A minibinder against orotidine 5'-phosphate decarboxylase

The starting design is a 67-residue minibinder that lays three helices against orotidine 5'-phosphate decarboxylase from Nitrososphaerota. All structures here are computed, as is every verdict on whether a mutation helps binding; nothing is measured.

Target sequence, possibly one domain of the enzyme: MNKIPPYRKRIAQISLANKSFIILALDLESRYQNIRYVQNMIRNLYPFLCAIKMNFHLLLPSNRRTILDINKIIHSYGLQSIADIKLNDIGNTNEVTIKYLHLMGFDSVIVNPIIGEKELSSLVGLAHKIGMGVLSLAYMSHENTREGYGLDVVLRKSNQKEFLPLFEVFVRYAKKSNVDGIIVGATHLKILKHISTLTNIPIYSPGLGTQGGNPKLAIQNGSSYLIMGRSILYSKDKRKTLSRLLELQELRK

Starting binder: MTKAEIRERIEILRAFLKTMDDFRAAAKEAKKSGDELLAEQYASRGGDNVRYKRKKKELEALEALLA

Predicted starting complex, target first:
Amino acid sequence: MNKIPPYRKRIAQISLANKSFIILALDLESRYQNIRYVQNMIRNLYPFLCAIKMNFHLLLPSNRRTILDINKIIHSYGLQSIADIKLNDIGNTNEVTIKYLHLMGFDSVIVNPIIGEKELSSLVGLAHKIGMGVLSLAYMSHENTREGYGLDVVLRKSNQKEFLPLFEVFVRYAKKSNVDGIIVGATHLKILKHISTLTNIPIYSPGLGTQGGNPKLAIQNGSSYLIMGRSILYSKDKRKTLSRLLELQELRK
Amino acid sequence: MTKAEIRERIEILRAFLKTMDDFRAAAKEAKKSGDELLAEQYASRGGDNVRYKRKKKELEALEALLA
């Protein structure tokens, strides 16, 4: 009986085989959520990608069979599939969710570590048993993220207090739980650089293009993978755009 | 490409292709266990498609350069 390799190994393998660090976010408007359109786009772009990310743009208006069919297309081109639902539940709900995401063909899930270290570790254990990866949030790309991830918090341990930003707490949870990646927005380069000094966990960076993030600067400051949506989806020449971005590969550590 | 670069690429391709083979085997096991939905999604990642054949052809060409 052959064991499937863990997600963290699988994404690295396709990244090396395709020489790509780019994850395409399928932030498609509902009128473009045609499986034939998705298949044609993936067929044309897969040599420039390592993974596809789906969020509520596709997940909410779809059903289990449609999502599995899309994931089969993604897999037929050798790519990994990421469920961006920012999972933040507990106990049996997380277990049921992980099982369904796995059966629907997802390779990994994005989670919100606000649920705490113990619950995050349990979720990672469940995912890893079935070969799924966990990507935990640390710092999102929007301007007001300092109102949450940037808040200073107090940790209490054995009658001692420690004051630190919430995003540092989330990095600690990620390290302790052995997550497969952490999400750090490309629009916050100082934070990105700081987090890259705290851990060797691969950093996945959204917020490029229309949100103002710069791909070159993100890579230079520690991003391992770039999550790109609208700047690719609405490009006049998607293949040329991706090809130019991949010239940045020599800057990756 | 130097010989060192060729050897590195060979190892990358071997690892990638082995993972696809492992999924094909896992799909067969899921089908034997009656786990039809799991078997279906594992099979989508297996070999014997155009993407697998292209990578295997690249691997064989690189191996020939070192022979």

Binder helix 1 follows the target's N-terminal loop and adjoining helix, from N2 to A17. Helix 2 crosses a largely basic surface around the target's K72, H75 and H102, while helix 3 reaches its N18, Y46 and Y77. Each mutant is made from, and compared with, the current lead, initially this design. Mutations always refer to the binder.

1. E40P, in helix 2, leaves the calculated standing about unchanged. The glutamate forms salt bridges with the target's R65 and K72 but also lies near its acidic D69. Proline makes no lasting contact, so those bridges appear dispensable.

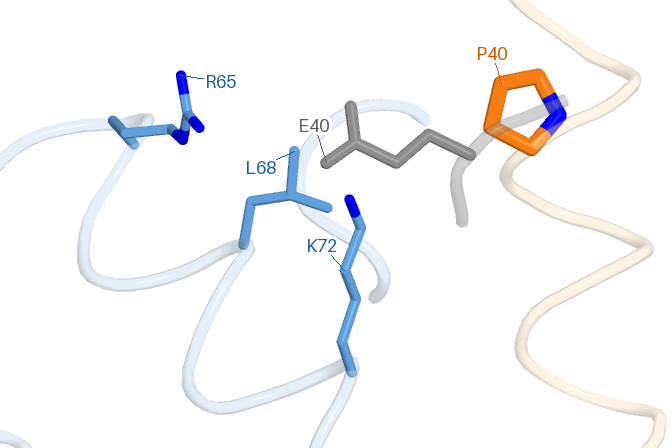
E40P near the target's R65, L68 and K72, with the old side chain gray, the new one orange and target residues blue. Each close-up shows one of several predicted models, with close polar atoms joined by dashes; the discussion ignores those that don't recur across predictions.

2. A15S, T19L, L38S and S44N together are disfavored by the calculation. S15 gains a hydrogen bond to the target's Q13, while L19 gives one up and reaches its I14. In helix 2, position 38 largely withdraws from the target's H102 and L103, and position 44 loses its bond to H75. The cost cannot be assigned to one mutation.

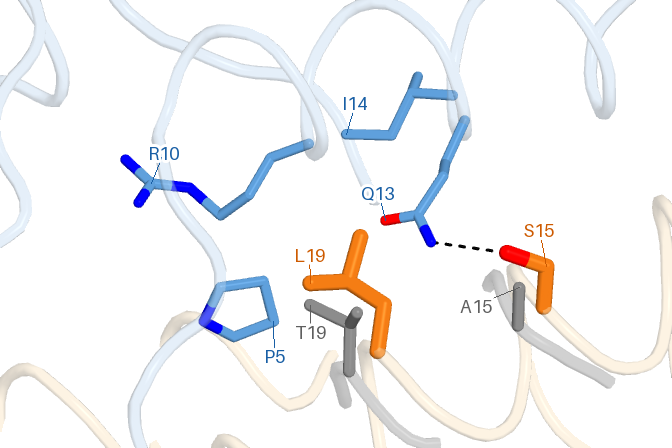
T19L and A15S beside the target's P5, R10, Q13 and I14.

3. The calculation is indifferent to E40S. A hydrogen bond to the target's K72 replaces the salt bridges, again suggesting that this position needs no charge.

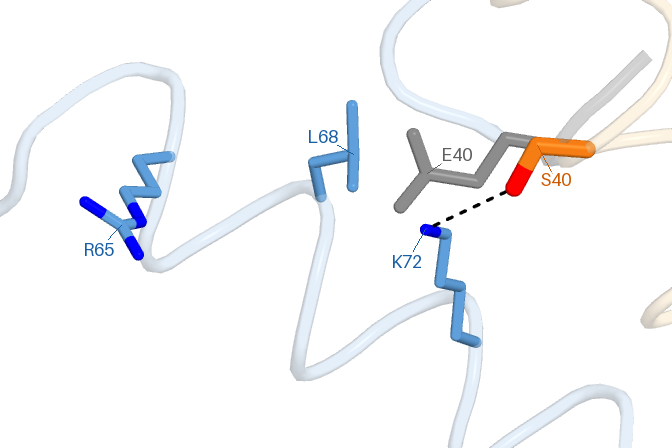
E40S with the target's R65, L68 and K72.

4. F23L, A26F, Y42F and N49K come out roughly level with the current lead. L23 shifts from the target's I4 to P5, and F26 settles against I4. Without its hydroxyl, F42 still rests on the target's H102 but cannot hydrogen-bond to it, and K49 finds no partner. Gains and losses may cancel.

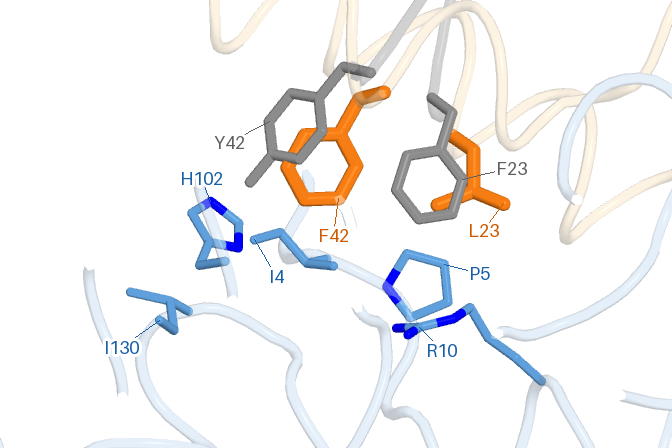
Y42F and F23L among the target's I4, P5, R10 and H102.

5. T19P, A25N, E40I and S44A are strongly disfavored. P19 loses contact with the target's P5 and R10 and the bond to Q13, while N25, I40 and A44 contribute little. The binder's R9 also releases the target backbone at L16 and A17. Proline lacks a backbone NH and may distort helix 1, though it is not tested alone here.

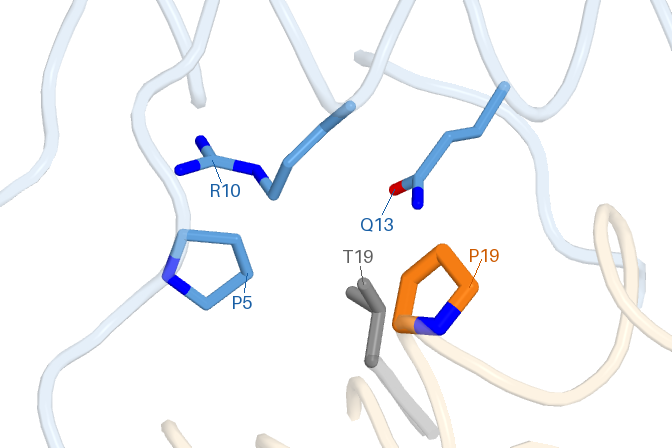
T19P facing the target's P5, R10 and Q13.

6. With S44R, the calculation prefers the current lead. Serine's hydrogen bond to the target's H75 disappears, and a long cationic side chain lies against its K72. Repulsion or crowding is a plausible cause.

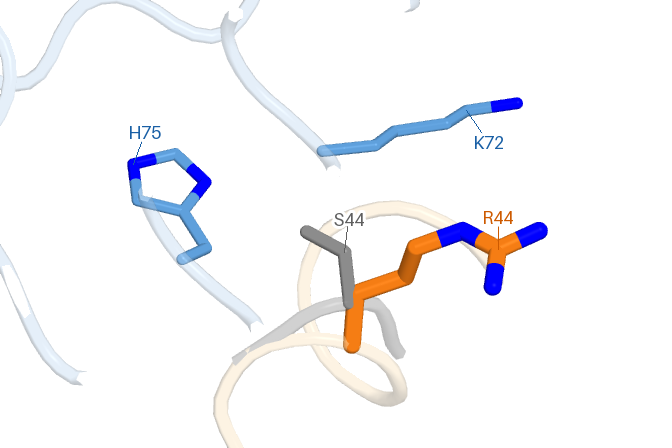
S44R next to the target's K72 and H75.

7. S44A is favored by the calculation and becomes the current lead. Alanine gives up the bond to the target's H75 but stays against K72, and the binder's D48 gains a backbone hydrogen bond with the target's S76. A small, helix-forming residue probably lets the surfaces sit closely, which matters more here than the hydroxyl.

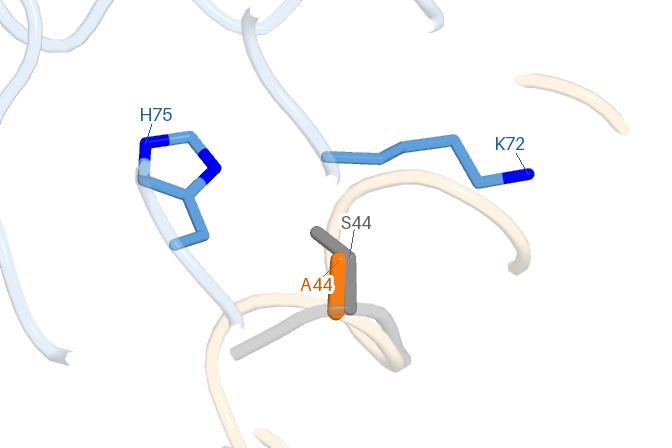
S44A next to the target's K72 and H75.

8. The combination of F23Y, E40S, R45Y and R51V is favored, and all four are carried forward. Y23 keeps its ring against the target's I4 and R10 and adds a hydrogen bond to R10. Y45 lies on the target's H75 and G78, giving up a salt bridge to D107 but removing a positive charge near R10. V51 retains contact with the target's Y46 and Y77, and S40 bonds to K72. Since E40S alone was neutral, the gain probably comes from the others.

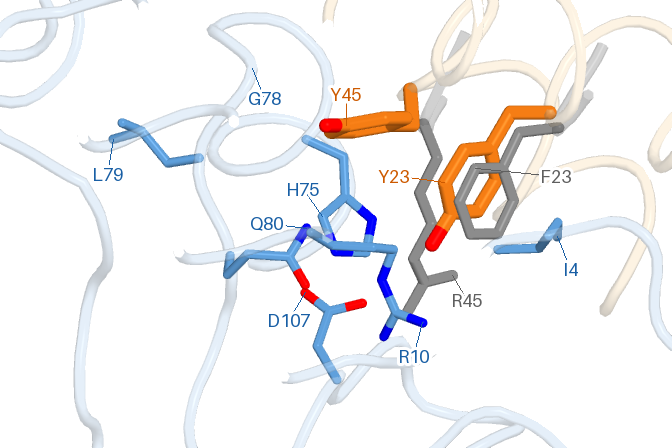
R45Y and F23Y with the target's I4, R10, H75, G78 and D107.

9. R9F, Y23D, Y45K and R54M are heavily disfavored, and the calculation cannot place this mutant reliably. The replaced residues had bonded to the target's L16 and A17 backbone (R9), R10 (Y23) and Y46 (R54), or rested on H75 (Y45). Losing these together may leave too little anchorage.

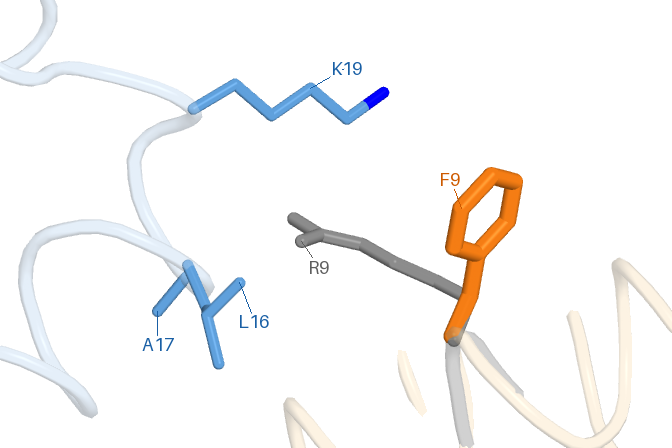
R9F, with the mutant laid onto the earlier pose, near the target's L16, A17 and K19.

10. K55F, in helix 3, is neither favored nor disfavored. Phenylalanine keeps the contact with the target's A17 but loses lysine's hydrogen bonds to N18 and the A17 backbone, which therefore seem to matter little.

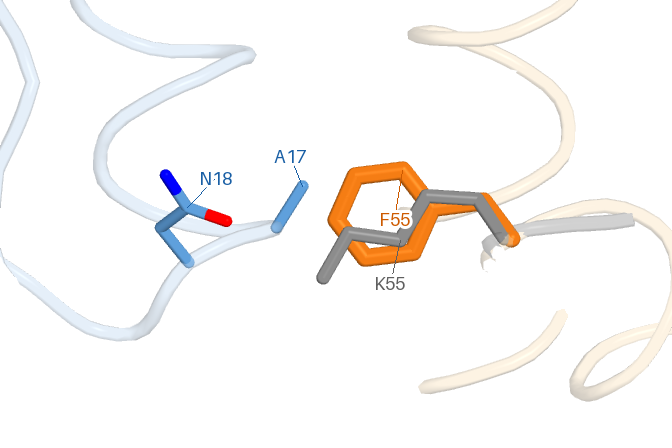
K55F beside the target's A17 and N18.

11. The calculation strongly disfavors A26Y. Alanine rests on the target's I4, whereas tyrosine meets K3 and the whole pose moves. The binder's Y23 loses its hold on the target's R10, and T19 leaves P5. In this setting the ring apparently fits only at the expense of its neighbors.

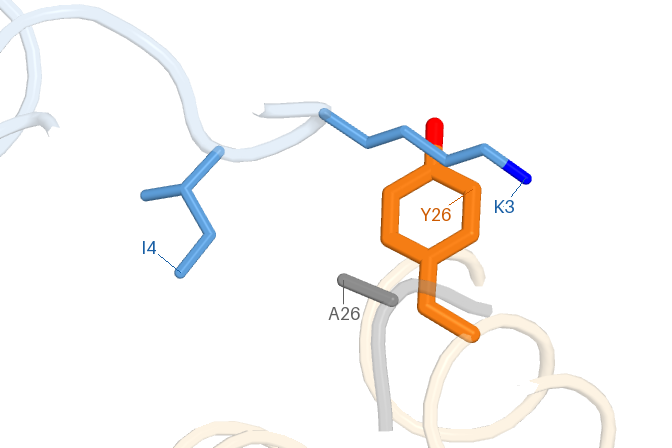
A26Y by the target's K3 and I4.

12. I12M, A15T, Q41T and Y45T fall far behind the current lead in the calculation. M12 keeps the target's L16 but loses A17, and T15 only grazes Q13. T41 loosens the contact with the target's L68 and G105, while T45 bonds to H75 but no longer reaches G78. These short, β-branched residues may both underfill the interface and weaken helix 2.

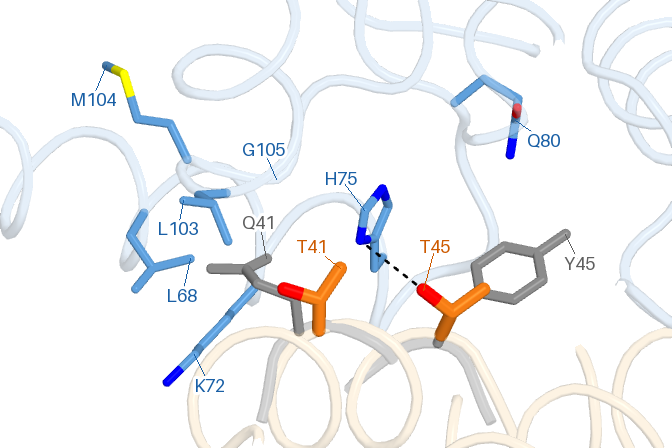
Q41T and Y45T among the target's L68, H75, L103 and G105.

13. F16W, Q41L, N49I and K55H are disfavored as a group. W16 keeps the same partners, and H55 still bonds to the target's N18. L41 exchanges the target's L68 and G105 for L103, I49 loses the bond to the S76 backbone, and the binder's Y42 leaves the target's H102. These losses may outweigh new bonds from Y45 to the target's H75 and D107.

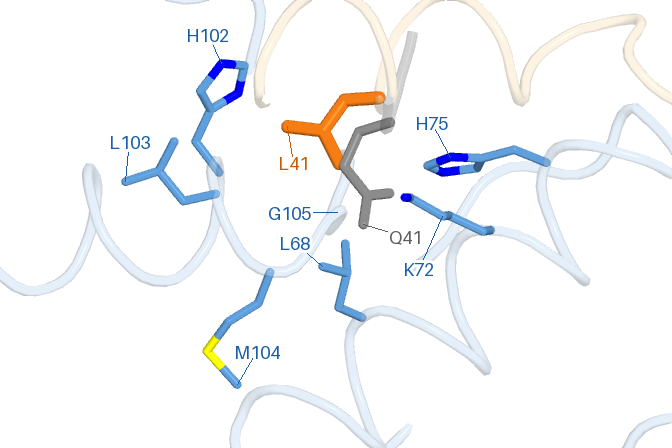
Q41L near the target's L68, H102, L103 and G105.

14. The calculation favors D22I, A26Y, Q41M and D48N, and this mutant becomes the current lead. I22 lies along the target's N2, K3 and I4, which aspartate hardly engaged. Y26 now covers the target's M1 and I4 and bonds to the N2 backbone. Flexible, nonpolar M41 spans the target's L68 and L103, and loop residue N48 hydrogen-bonds to the S76 backbone. A26Y was costly alone, so its effect seems to depend on its companions, perhaps I22 one helical turn away.

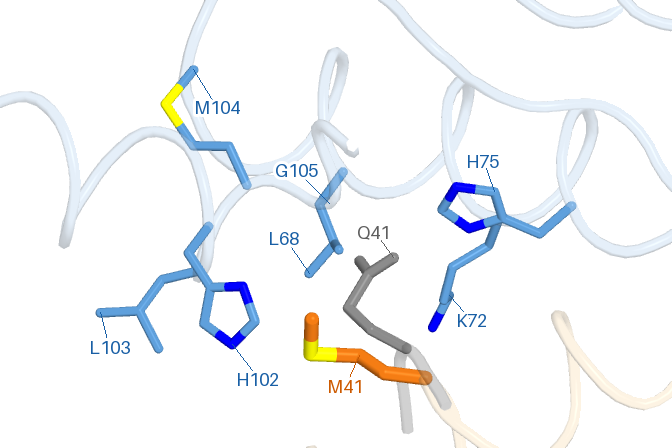
Q41M near the target's L68, H102, L103 and G105.

15. I12M, A15I, Y45S and N48W are disfavored by a wide margin. M12 again loses the target's A17, while I15 stays on Q13. S45 bonds to the target's H75 but is too short for D107, which tyrosine now reaches. W48 gives up the hydrogen bonds to the target's S76, so bulk seems a poor substitute for the amide.

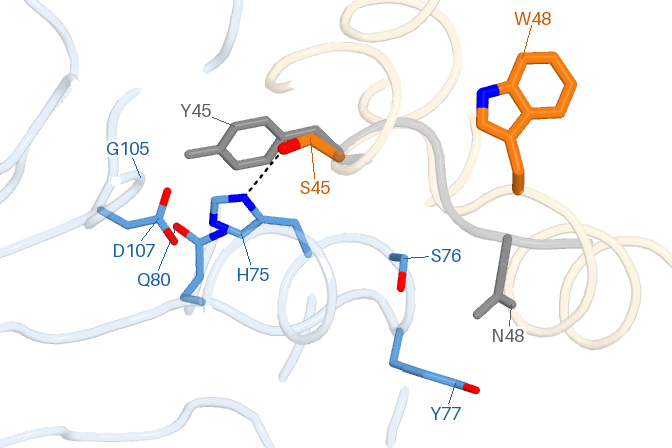
Y45S and N48W with the target's H75, S76 and D107.

16. For I22Y, L37K, M41Q and N48D, the calculation goes against the mutant. Y22 loses the target's N2, and K37 brings positive charge near its R64. Q41 trades the target's L103 for a bond to the H102 backbone. D48 lets go of the target's S76, perhaps because a carboxylate cannot donate a hydrogen bond as asparagine does.

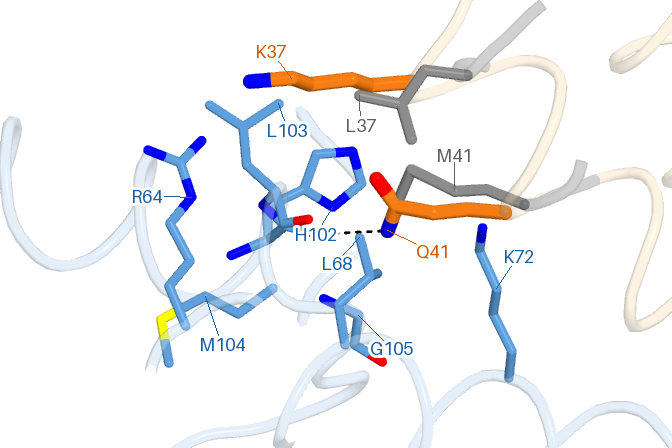
M41Q and L37K among the target's R64, L68, H102 and L103.

17. Y26H makes no appreciable difference to the calculation, and tyrosine stays. Histidine likewise covers the target's M1 and I4 and bonds to the N2 backbone, so either polar ring seems to serve.

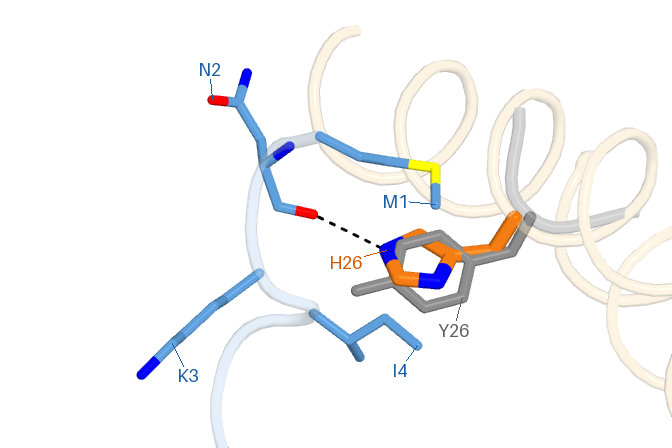
Y26H along the target's M1, N2, K3 and I4.

18. R9I, F16L, S40H and R54A are sharply disfavored. I9 cannot donate arginine's hydrogen bonds to the target's L16 and A17 backbone, and L16 of the binder leaves the target's I14 and A17 for Q13. H40 touches the target's K72 without bonding, and A54 removes only a marginal contact. The loosened grip of helix 1 is the likeliest cause.

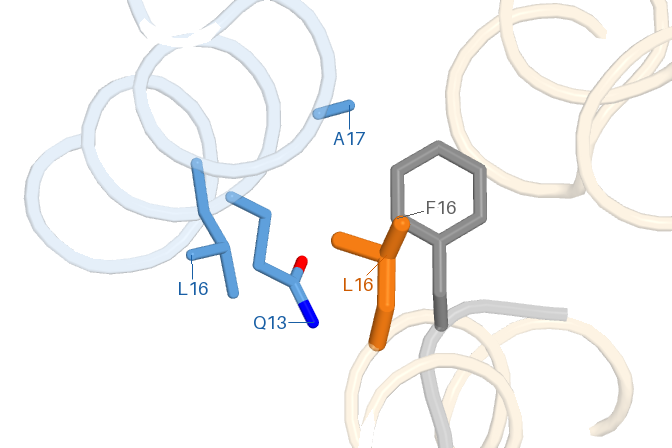
F16L, with the old binder laid onto the new pose, near the target's Q13, L16 and A17.

The best design is mutant 14, carrying D22I, F23Y, A26Y, E40S, Q41M, S44A, R45Y, D48N and R51V. The calculation favors it greatly over the start and predicts its interface with confidence.

Final binder: MTKAEIRERIEILRAFLKTMDIYRAYAKEAKKSGDELLASMYAAYGGNNVVYKRKKKELEALEALLA

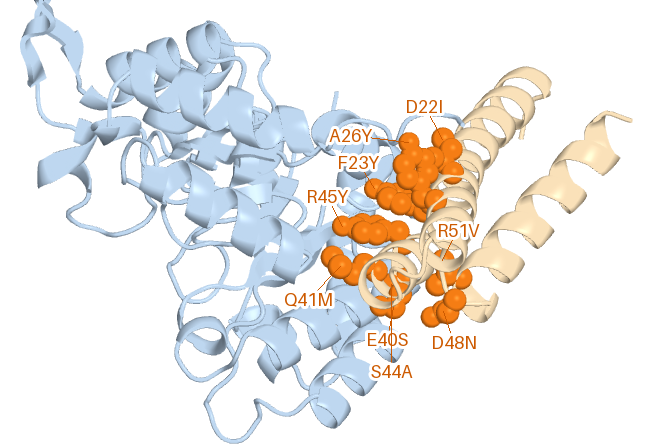
The final complex, with the target pale blue, the binder pale orange and side chains that differ from the start as orange spheres.

Along helix 1, the predictions favor R9 bonding to the target's L16 and A17 backbone, nonpolar I12 and F16 around its A17, and T19 bonding to its Q13. They favor Y23 at the target's R10, and I22 with a polar ring at 26 along its N-terminal loop. From helix 2 onward, they favor M41 across the target's two leucines, a small alanine at 44 against its K72, Y45 reaching its H75 and D107, N48 at its S76 backbone, and V51 against its Y46 and Y77. Most of these preferences are inferred from combined mutations, with A44 the one gain shown alone.

Positions 40 and 55 appear tolerant. The predictions argue against arginine at 44 and tyrosine introduced alone at 26. Less directly, they discourage proline at 19, short side chains at 45, added positive charge facing the target's basic residues, and the loss of R9.